Scientist: The target is a bacterial START domain-containing protein: MLANRLRTSLFLLALTPLVSSPANARDWAKDGWEFVSEGNGIKVFLKNYPNSDIKGVAGETLVDASVGKILWILIDHPHKPEWINRFKEAHTIEEIPPSSNIQYSAFELPFPVSDRDFVFRNDFSVDKTIKGVVIDVKSVVDKRQPEKSGTVRGEIVRGKYILIPQGDKTLIQAEYLADPKGSVPAWLINFFQKEWPYKTLDAMRKQLAKPYVKEWDVYTKVLKPELEAAK

The starting design is an 85-residue minibinder: MSKKEKKLFKKHYELMTKFFAGDEEEQKETIKEILKLFEENPIDEKNRYYRRYKKQVEILKEILEKGEIPSNDEVLEMFEEALYE

Folding the sequences together gives this model.
């Protein structure tokens, strides 16, 4: 892979298109995000928040898939083990029409760190200024999924996906401020901050190429008409 | 889990912190400490961490046997892959 980059770098410089975010996309620097790295078309950012020891993590990439397919893989729990790192289990606690839900997700962590789980609400909407679909994510308390012995209930303070159609492709801008709670060693925190945005977006691109991925019916019926009306 | 197992896992945690902070020679010596800790302190197979702990120690043993210590990120990736086994 690296040797192929060297052999093709001279050739690719002549043919590589300029890649830039559309003007209506989120401007990471304007919003206080620090650029960290870019590789394989995936940009990674970090943000310090006042009164928080936890940093925000974010990534951006262009994928060869529709918005509806991206939304599908995010709610397709049976196939999540194929692409979500550290995956243990997930399910929807409640569907909230027209385009919201409450989900549970659990993750295994390297020994000796306890497993983490989250209960969170997803709100899917169309932003007419961005001309994209937005997913707002926040932890909630739901008595149908109480805390379990041996698993630490984390907190998603804020999560967001912004999905902007770009012809046959979609720009994904994703961010999370998530508190894993409990004791997590510094060496694992450092690993997660570098790993999560890159590996998550890279895995999404690979999952989206699978032939059974379809458009989410809530997207087609509810969000897509509103998105098209915003043109 | 027992008080003895909690103390063992706390010591293992301390050694892993030392491992990730060390240079290559310190990392090799720390793996030897971890292997000794594992051999001297058998754990109950019913402990929920039994398989993860054993697998992590096995990975560290293989690293030491190869004689070259991978980067910290590569070691952590090996630990994460072991979660699915």
């Amino acid at each position: 892979m690296l040797a192929n980059r060297l052999r093709t770098s001279l050739f690719l410089l002549a043919l590589t298109p300029l890649v830039s975010s559309p003007a209506n996309a989120r401007d990471w620097a304007k919003d206080g995000w620090e650029f960290v790295s870019e590789g394989n078309g995936i940009k990674v950012f970090l943000k310090n928040y006042p009164n928080s020891d936890i940093k925000g993590v974010a990534g951006e990439t262009l994928v060869d898939a529709s918005v509806g397919k991206i939304l599908w893989i995010l709610i397709d729990h049976p196939h999540k083990p194929e692409w979500i790192n550290r995956f243990k289990e997930a399910h929807t606690i409640e569907e909230i029409p027209p385009s919201s839900n409450i989900q549970y997700s659990a993750f295994e962590l390297p020994f000796p760190v306890s497993d983490r789980d989250f209960v969170f609400r997803n709100d899917f909407s169309v932003d007419k200024t961005i001309k994209g679909v937005v997913i707002d994510v926040k932890s909630v308390v739901d008595k149908r999924q109480p805390e379990k012995s041996g698993t630490v209930r984390g907190e998603i303070v804020r999560g967001k996906y912004i999905l902007i159609p770009q012809g046959d492709k979609t720009l994904i801008q994703a961010e999370y401020l998530a508190d894993p709670k409990g004791s997590v060693p510094a060496w694992l925190i450092n690993f997660f901050q570098k790993e999560w945005p890159y590996k998550t977006l890279d895995a999404m691109r690979k999952q989206l190429a699978k032939p059974y991925v379809k458009e989410w019916d809530v997207y087609t019926k509810v969000l897509k008409p509103e998105l098209e009306a915003a043109k | 889990m027992s008080k003895k197992e909690k103390k063992l896992f706390k010591k293992h945690y301390e050694l892993m912190t030392k491992f990730f902070a060390g240079d290559e020679e310190e990392q090799k010596e720390t793996i030897k400490e971890i292997l000794k800790l594992f051999e001297e302190n058998p754990i109950d197979e019913k402990n929920r961490y039994y398989r993860r702990y054993k697998k992590q120690v096995e990975i560290l043993k293989e690293i030491l046997e190869k004689g070259e210590i991978p980067s910290n990120d590569e070691v952590l990736e090996m630990f994460e892959e072991a979660l699915y086994e």

How does it sit?

Colleague: The structures and outcomes here are all computed predictions of the interface, not measurements. The binder's F9, H12, Y49, Y53 and Q56 gather around F111 in a target loop. Its M16, F20 and L76 cover W187 on a target helix, with L76 also reaching nearby F191. Binder R52 forms salt bridges with target E108 and D115, while binder D73, E77 and E80 pair with target K194, K199 and R86, respectively.

Scientist: If H12S, T17N and Y84N go into the binder, is the complex more or less stable?

Colleague: Far more stable, by prediction, and this becomes the working design. In helix 1, the smaller S12 touches target P112 as well as F111, and N17 preserves the hydrogen bond to target W187. In helix 4, N84 gives up tyrosine's packing against target R86 but still bonds to its backbone, adding a hydrogen bond to target N85. Binder F38 and I43 also reach target F111. No single substitution can take the credit.

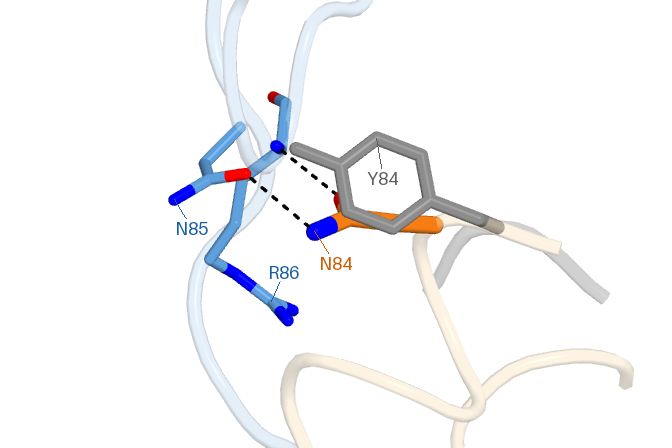
Y84N beside target N85 and R86, with the old side chain gray, the new orange and target residues blue. Only one of the repeated predictions is pictured each time, with dashes for its possible hydrogen bonds; some don't hold up in repeat predictions, and the text doesn't count them.

Scientist: How do you rate S12Q, F20L and E77D?

Colleague: Most likely very harmful: no reliable bound arrangement is predicted. In the working design, S12 sits against target F111 and P112, F20 against target W187, and E77 pairs with target K199. Glutamine may crowd the loop, or the other two replacements may fall short of their partners.

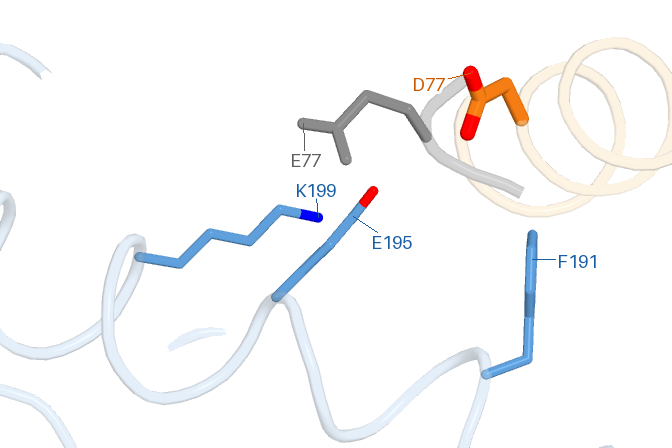
E77D with target F191, E195 and K199.

Scientist: Would F9Y, Y50F, R52K and N84E make it bind any differently from the working design?

Colleague: Yes, it is predicted to bind more weakly. In helix 3, K52 keeps arginine's salt bridge to target D115 but loses the one to E108, perhaps because lysine spans two acids less easily. Binder E84 loses asparagine's hydrogen bonds and only grazes target N85. Binder Y9 still meets target F111, and position 50 makes no lasting contact either way.

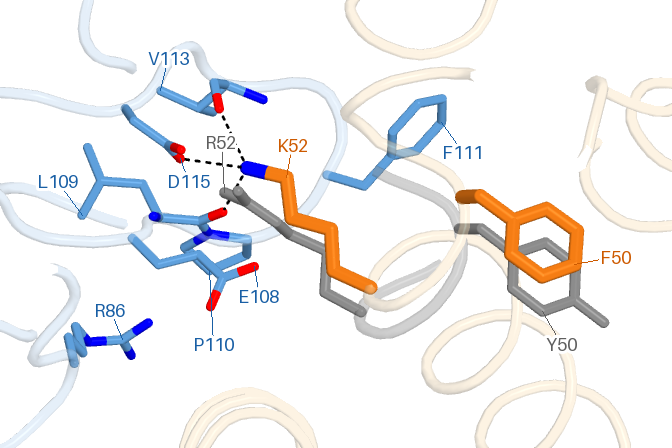
R52K and Y50F with target residues including E108, F111 and D115.

Scientist: Do Q56R, F79W and E80K strengthen its hold?

Colleague: No, predicted binding gets far weaker, with no dependable placement on the target. Binder Q56 normally hydrogen bonds to the backbone of target F111 and, like binder F79, rests on target P110, where larger side chains may not fit. E80K also puts a positive charge where an acid pairs with target K199.

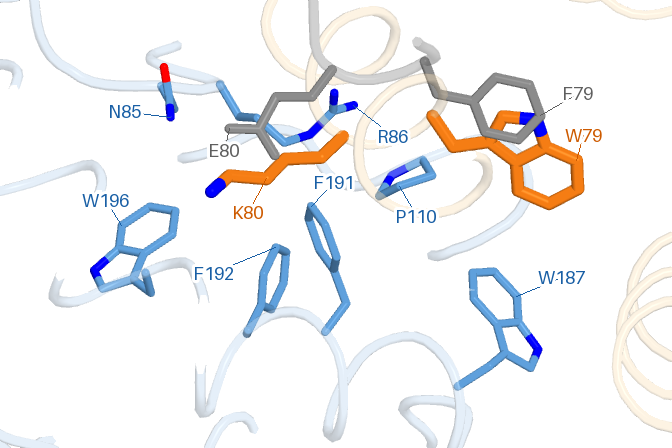
E80K and F79W overlaid on the working design's pose, near target N85, R86 and P110.

Scientist: Are Y13N, I43K, F79Y and N84T a gain or a loss?

Colleague: Seemingly a large loss, as the predicted complex becomes uncertain. Binder Y13 lies against target P112, V113 and P185, I43 against target F111, and F79 against target P110. Making all three more polar plausibly suits these greasy surfaces poorly, and threonine may miss binder N84's hydrogen bonds.

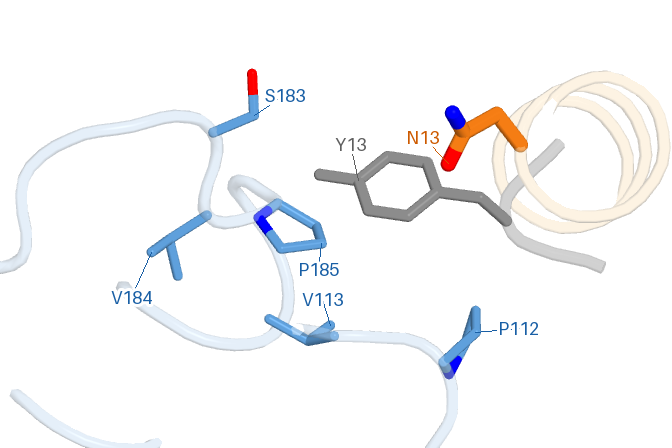
Y13N overlaid on the working design's pose, near target P112, S183 and P185.

Scientist: With F79D, E80P, L83F and N84H, is the complex more or less stable?

Colleague: Much less stable in the prediction, which gives no trustworthy pose. All four lie in helix 4, where the working design uses F79 to cover target P110, and E80 and N84 to bond with target N85. Its L83 only brushes target R86. Aspartate is a poor partner for a nonpolar ring, and proline may distort the helix.

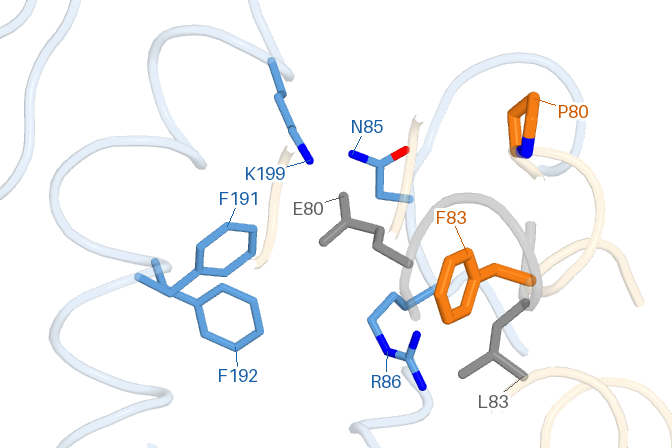
E80P and L83F overlaid on the working design's pose, near target N85, R86 and K199.

Scientist: What is your rating of R52S, E77T and E80S?

Colleague: Strongly harmful, most likely, with no convincing complex predicted. Binder R52 bridges target E108 and D115, while binder E77 and E80 both pair with target K199. Short, neutral side chains cannot make those salt bridges, which suggests the charge pairs matter collectively.

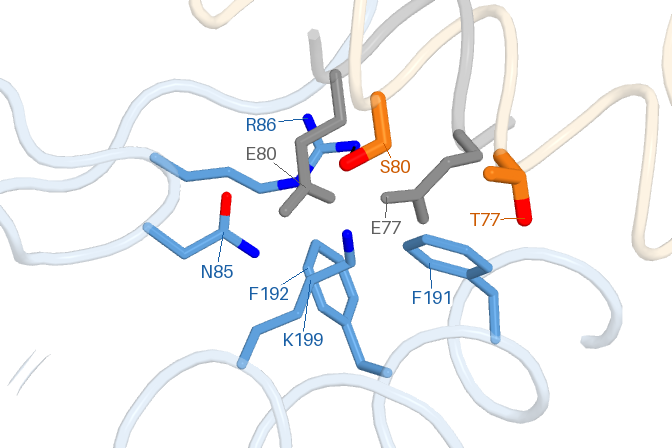
E80S and E77T with target N85, R86 and K199.

Scientist: Would F38L, R48A and L76R change how it binds?

Colleague: Yes, it is expected to bind far more weakly, and its position is unresolved. Binder L76 nestles against target W187 and F191, so arginine there may bury a charge. The design also alters F38, which touches target F111, and removes R48's salt bridge to target D115, so the blame cannot be assigned.

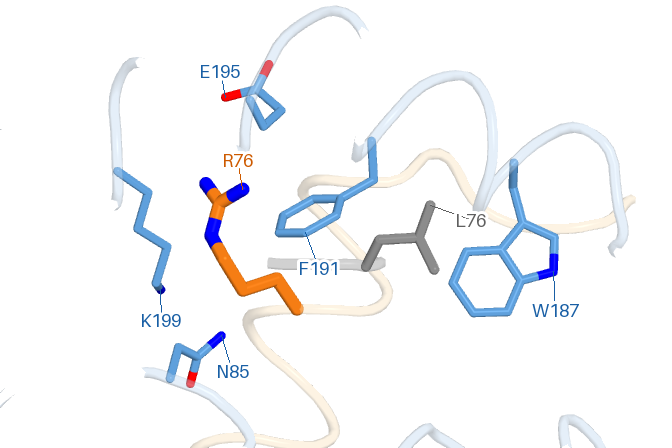
L76R with target W187, F191 and E195.

Scientist: Do F20R, I43L and R51P tighten its grip?

Colleague: No, modelled binding is much weaker, without a credible docking arrangement. F20R swaps a ring lying on target W187 for a charged chain. R51P removes a salt bridge to target E108 and may disrupt helix 3. I43L, beside target F111, looks chemically milder, though its effect is not isolated.

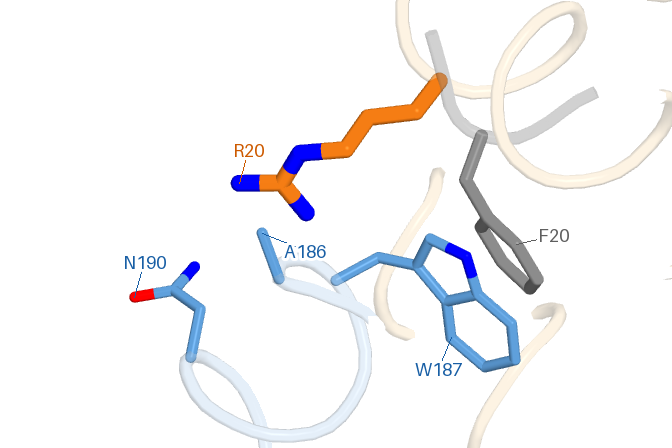
F20R overlaid on the working design's pose, near target A186, W187 and N190.

Scientist: Is the design with R52Y, Y53M and D73E a gain or a loss?

Colleague: Apparently a heavy loss; the prediction cannot place the binder reliably. Tyrosine cannot reproduce binder R52's salt bridges to target E108 and D115, and Y53M removes a ring from around target F111. D73E keeps the charge that pairs with target K194 but changes its reach.

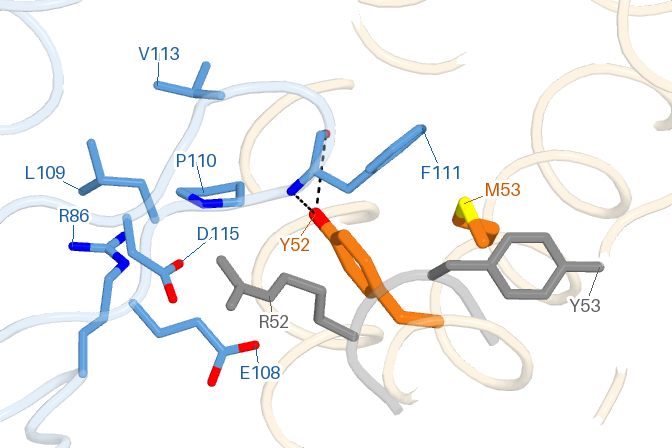
R52Y and Y53M with target E108, F111 and D115.

Scientist: If E14K, F38Y and R48S go in, is the complex more or less stable?

Colleague: More stable, as computed, so this is now the working design. Binder Y38 still meets target F111, and position 14 has no steady contact before or after. R48S gives up a salt bridge to target D115 but also removes a positive charge near target K88, possibly easing repulsion. Binder F9 and M16 gain packing on target P112 and W187, respectively, and binder Y49 bonds to the backbone of target D115, although binder R51 loses its bridge to target E108.

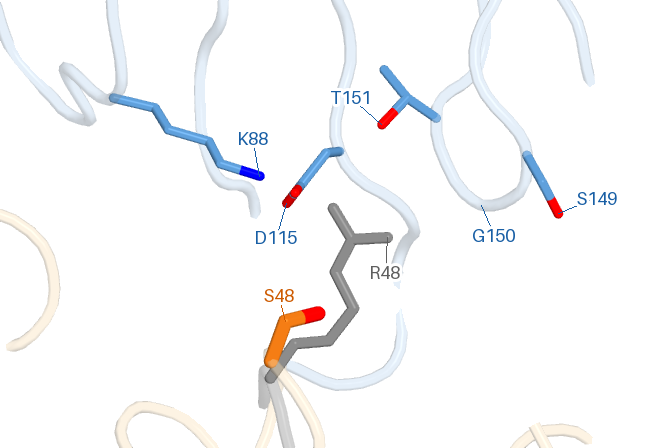
R48S with target K88, D115 and G150.

Scientist: How would you rate Y38F, I43L, K46D and V57Y?

Colleague: Most likely beneficial, going by the prediction, and all four carry into the working design. The restored F38 stays against target F111, while L43 only skims that ring and binder S12 gains packing on it. Positions 46 and 57 have no persistent target contact either way, so the contacts do not readily explain the gain. I43L, earlier part of a losing combination, is at least tolerated here.

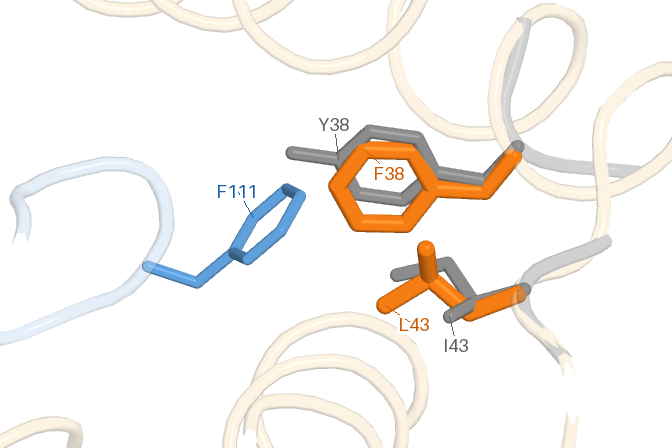
Y38F and I43L beside target F111.

Scientist: Would E74L, L76Y and M78L leave it binding any differently?

Colleague: Yes, more weakly in the model. Binder Y76 keeps leucine's contacts with target W187 and F191 and adds L188, while positions 74 and 78 still lack steady contacts. The ring may fit less comfortably, or the other substitutions may affect helix 4 itself; the contacts leave this open.

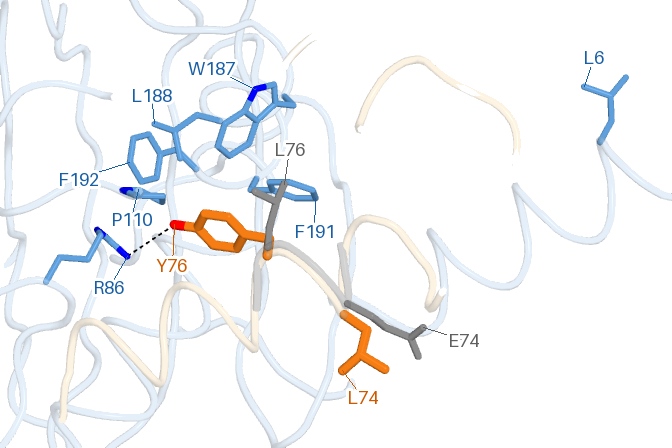
L76Y and E74L with target W187, L188 and F191.

Scientist: Do Y13R, N17I and F20V strengthen binding?

Colleague: No, it is predicted to be far weaker. Binder R13 still touches target P112 but loses tyrosine's packing on target P185 and its hydrogen bond to the backbone of target S183. Binder I17 reaches P185 but cannot keep asparagine's hydrogen bond to target W187, and V20 offers that tryptophan a smaller surface. Helix 1 seems to need its hydrogen bonds along with its packing.

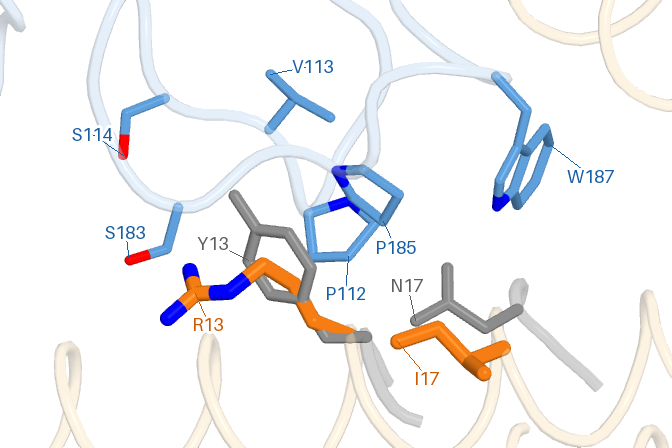
Y13R and N17I with target P112, S183, P185 and W187.

Scientist: Do F20I, D73M, E74K and L76E amount to a gain or a loss?

Colleague: A large predicted loss, with no well-defined binding mode. Binder F20 and L76 both cover target W187, and glutamate at 76 would bring a charge onto that aromatic patch. D73M removes the salt bridge to target K194, whereas binder E74 has no regular partner to lose. Every design replacing L76 fares worse, though always with other substitutions present.

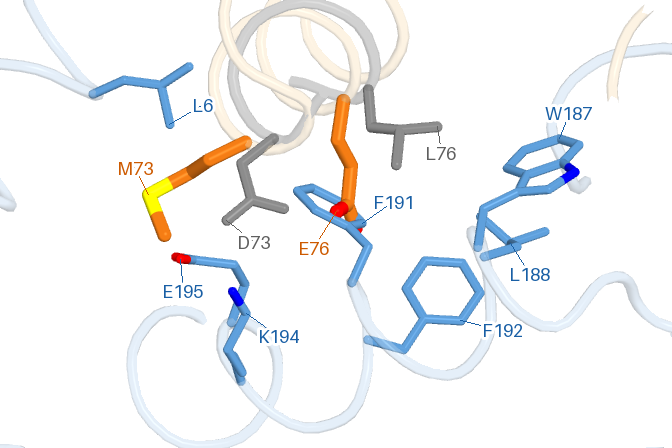
L76E and D73M overlaid on the working design's pose, near target W187, F191 and K194.

Scientist: Would L43H, Y53N and Q56E make the complex more or less stable?

Colleague: Far less stable by prediction, leaving the binder's placement in doubt. All three positions border target F111: L43 lightly, Y53 through packing, and Q56 through packing and a backbone hydrogen bond. More polar or charged replacements probably make a poorer pocket for that ring.

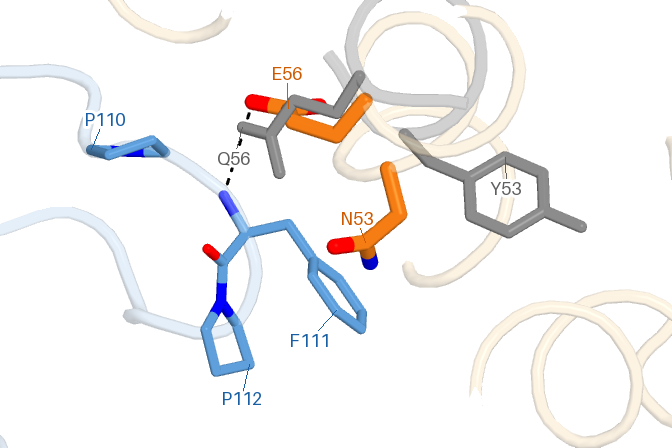
Q56E and Y53N with target P110, F111 and P112.

Scientist: Which design is best overall?

Colleague: The working design, predicted to bind far better than the start, with a confidently modelled interface. It carries H12S, E14K, T17N, I43L, K46D, R48S, V57Y and Y84N: MSKKEKKLFKKSYKLMNKFFAGDEEEQKETIKEILKLFEENPLDEDNSYYRRYKKQYEILKEILEKGEIPSNDEVLEMFEEALNE

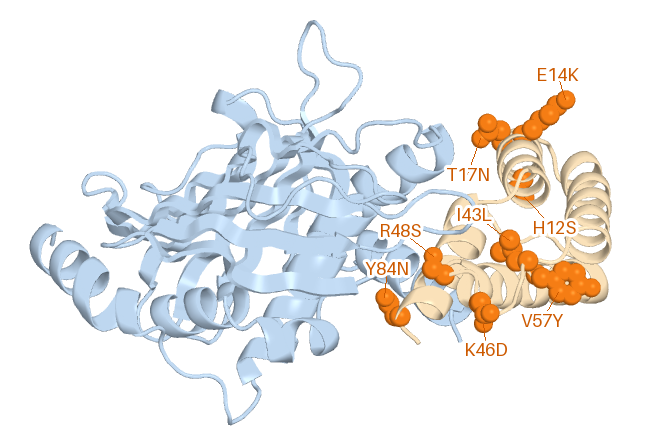
The final complex, with the target pale blue, the binder pale orange and side chains that differ from the start as orange spheres.

Scientist: What does this target want from a binder?

Colleague: The predictions favor covering two hydrophobic patches. Around target F111 and P112, they favor the binder's aromatic F9, Y13, F38, Y49 and Y53, a small S12, and Q56 bonding to the loop backbone. Over target W187 and F191, they favor nonpolar M16, F20 and L76, with N17 supplying a hydrogen bond. Binder F79 and L83 add nonpolar cover for target P110.

Among polar contacts, they favor arginine at 52 for target E108 and D115, acids at 73, 77 and 80 for target K194, K199 and R86, and asparagine at 84 for target N85 and the R86 backbone. They disfavor new charges on the aromatic patches, shrinking the binder's rings at 13, 20 and 53, stripping those salt bridges, and prolines in the contacting helices. Because the substitutions come in groups, each single-position preference remains an inference.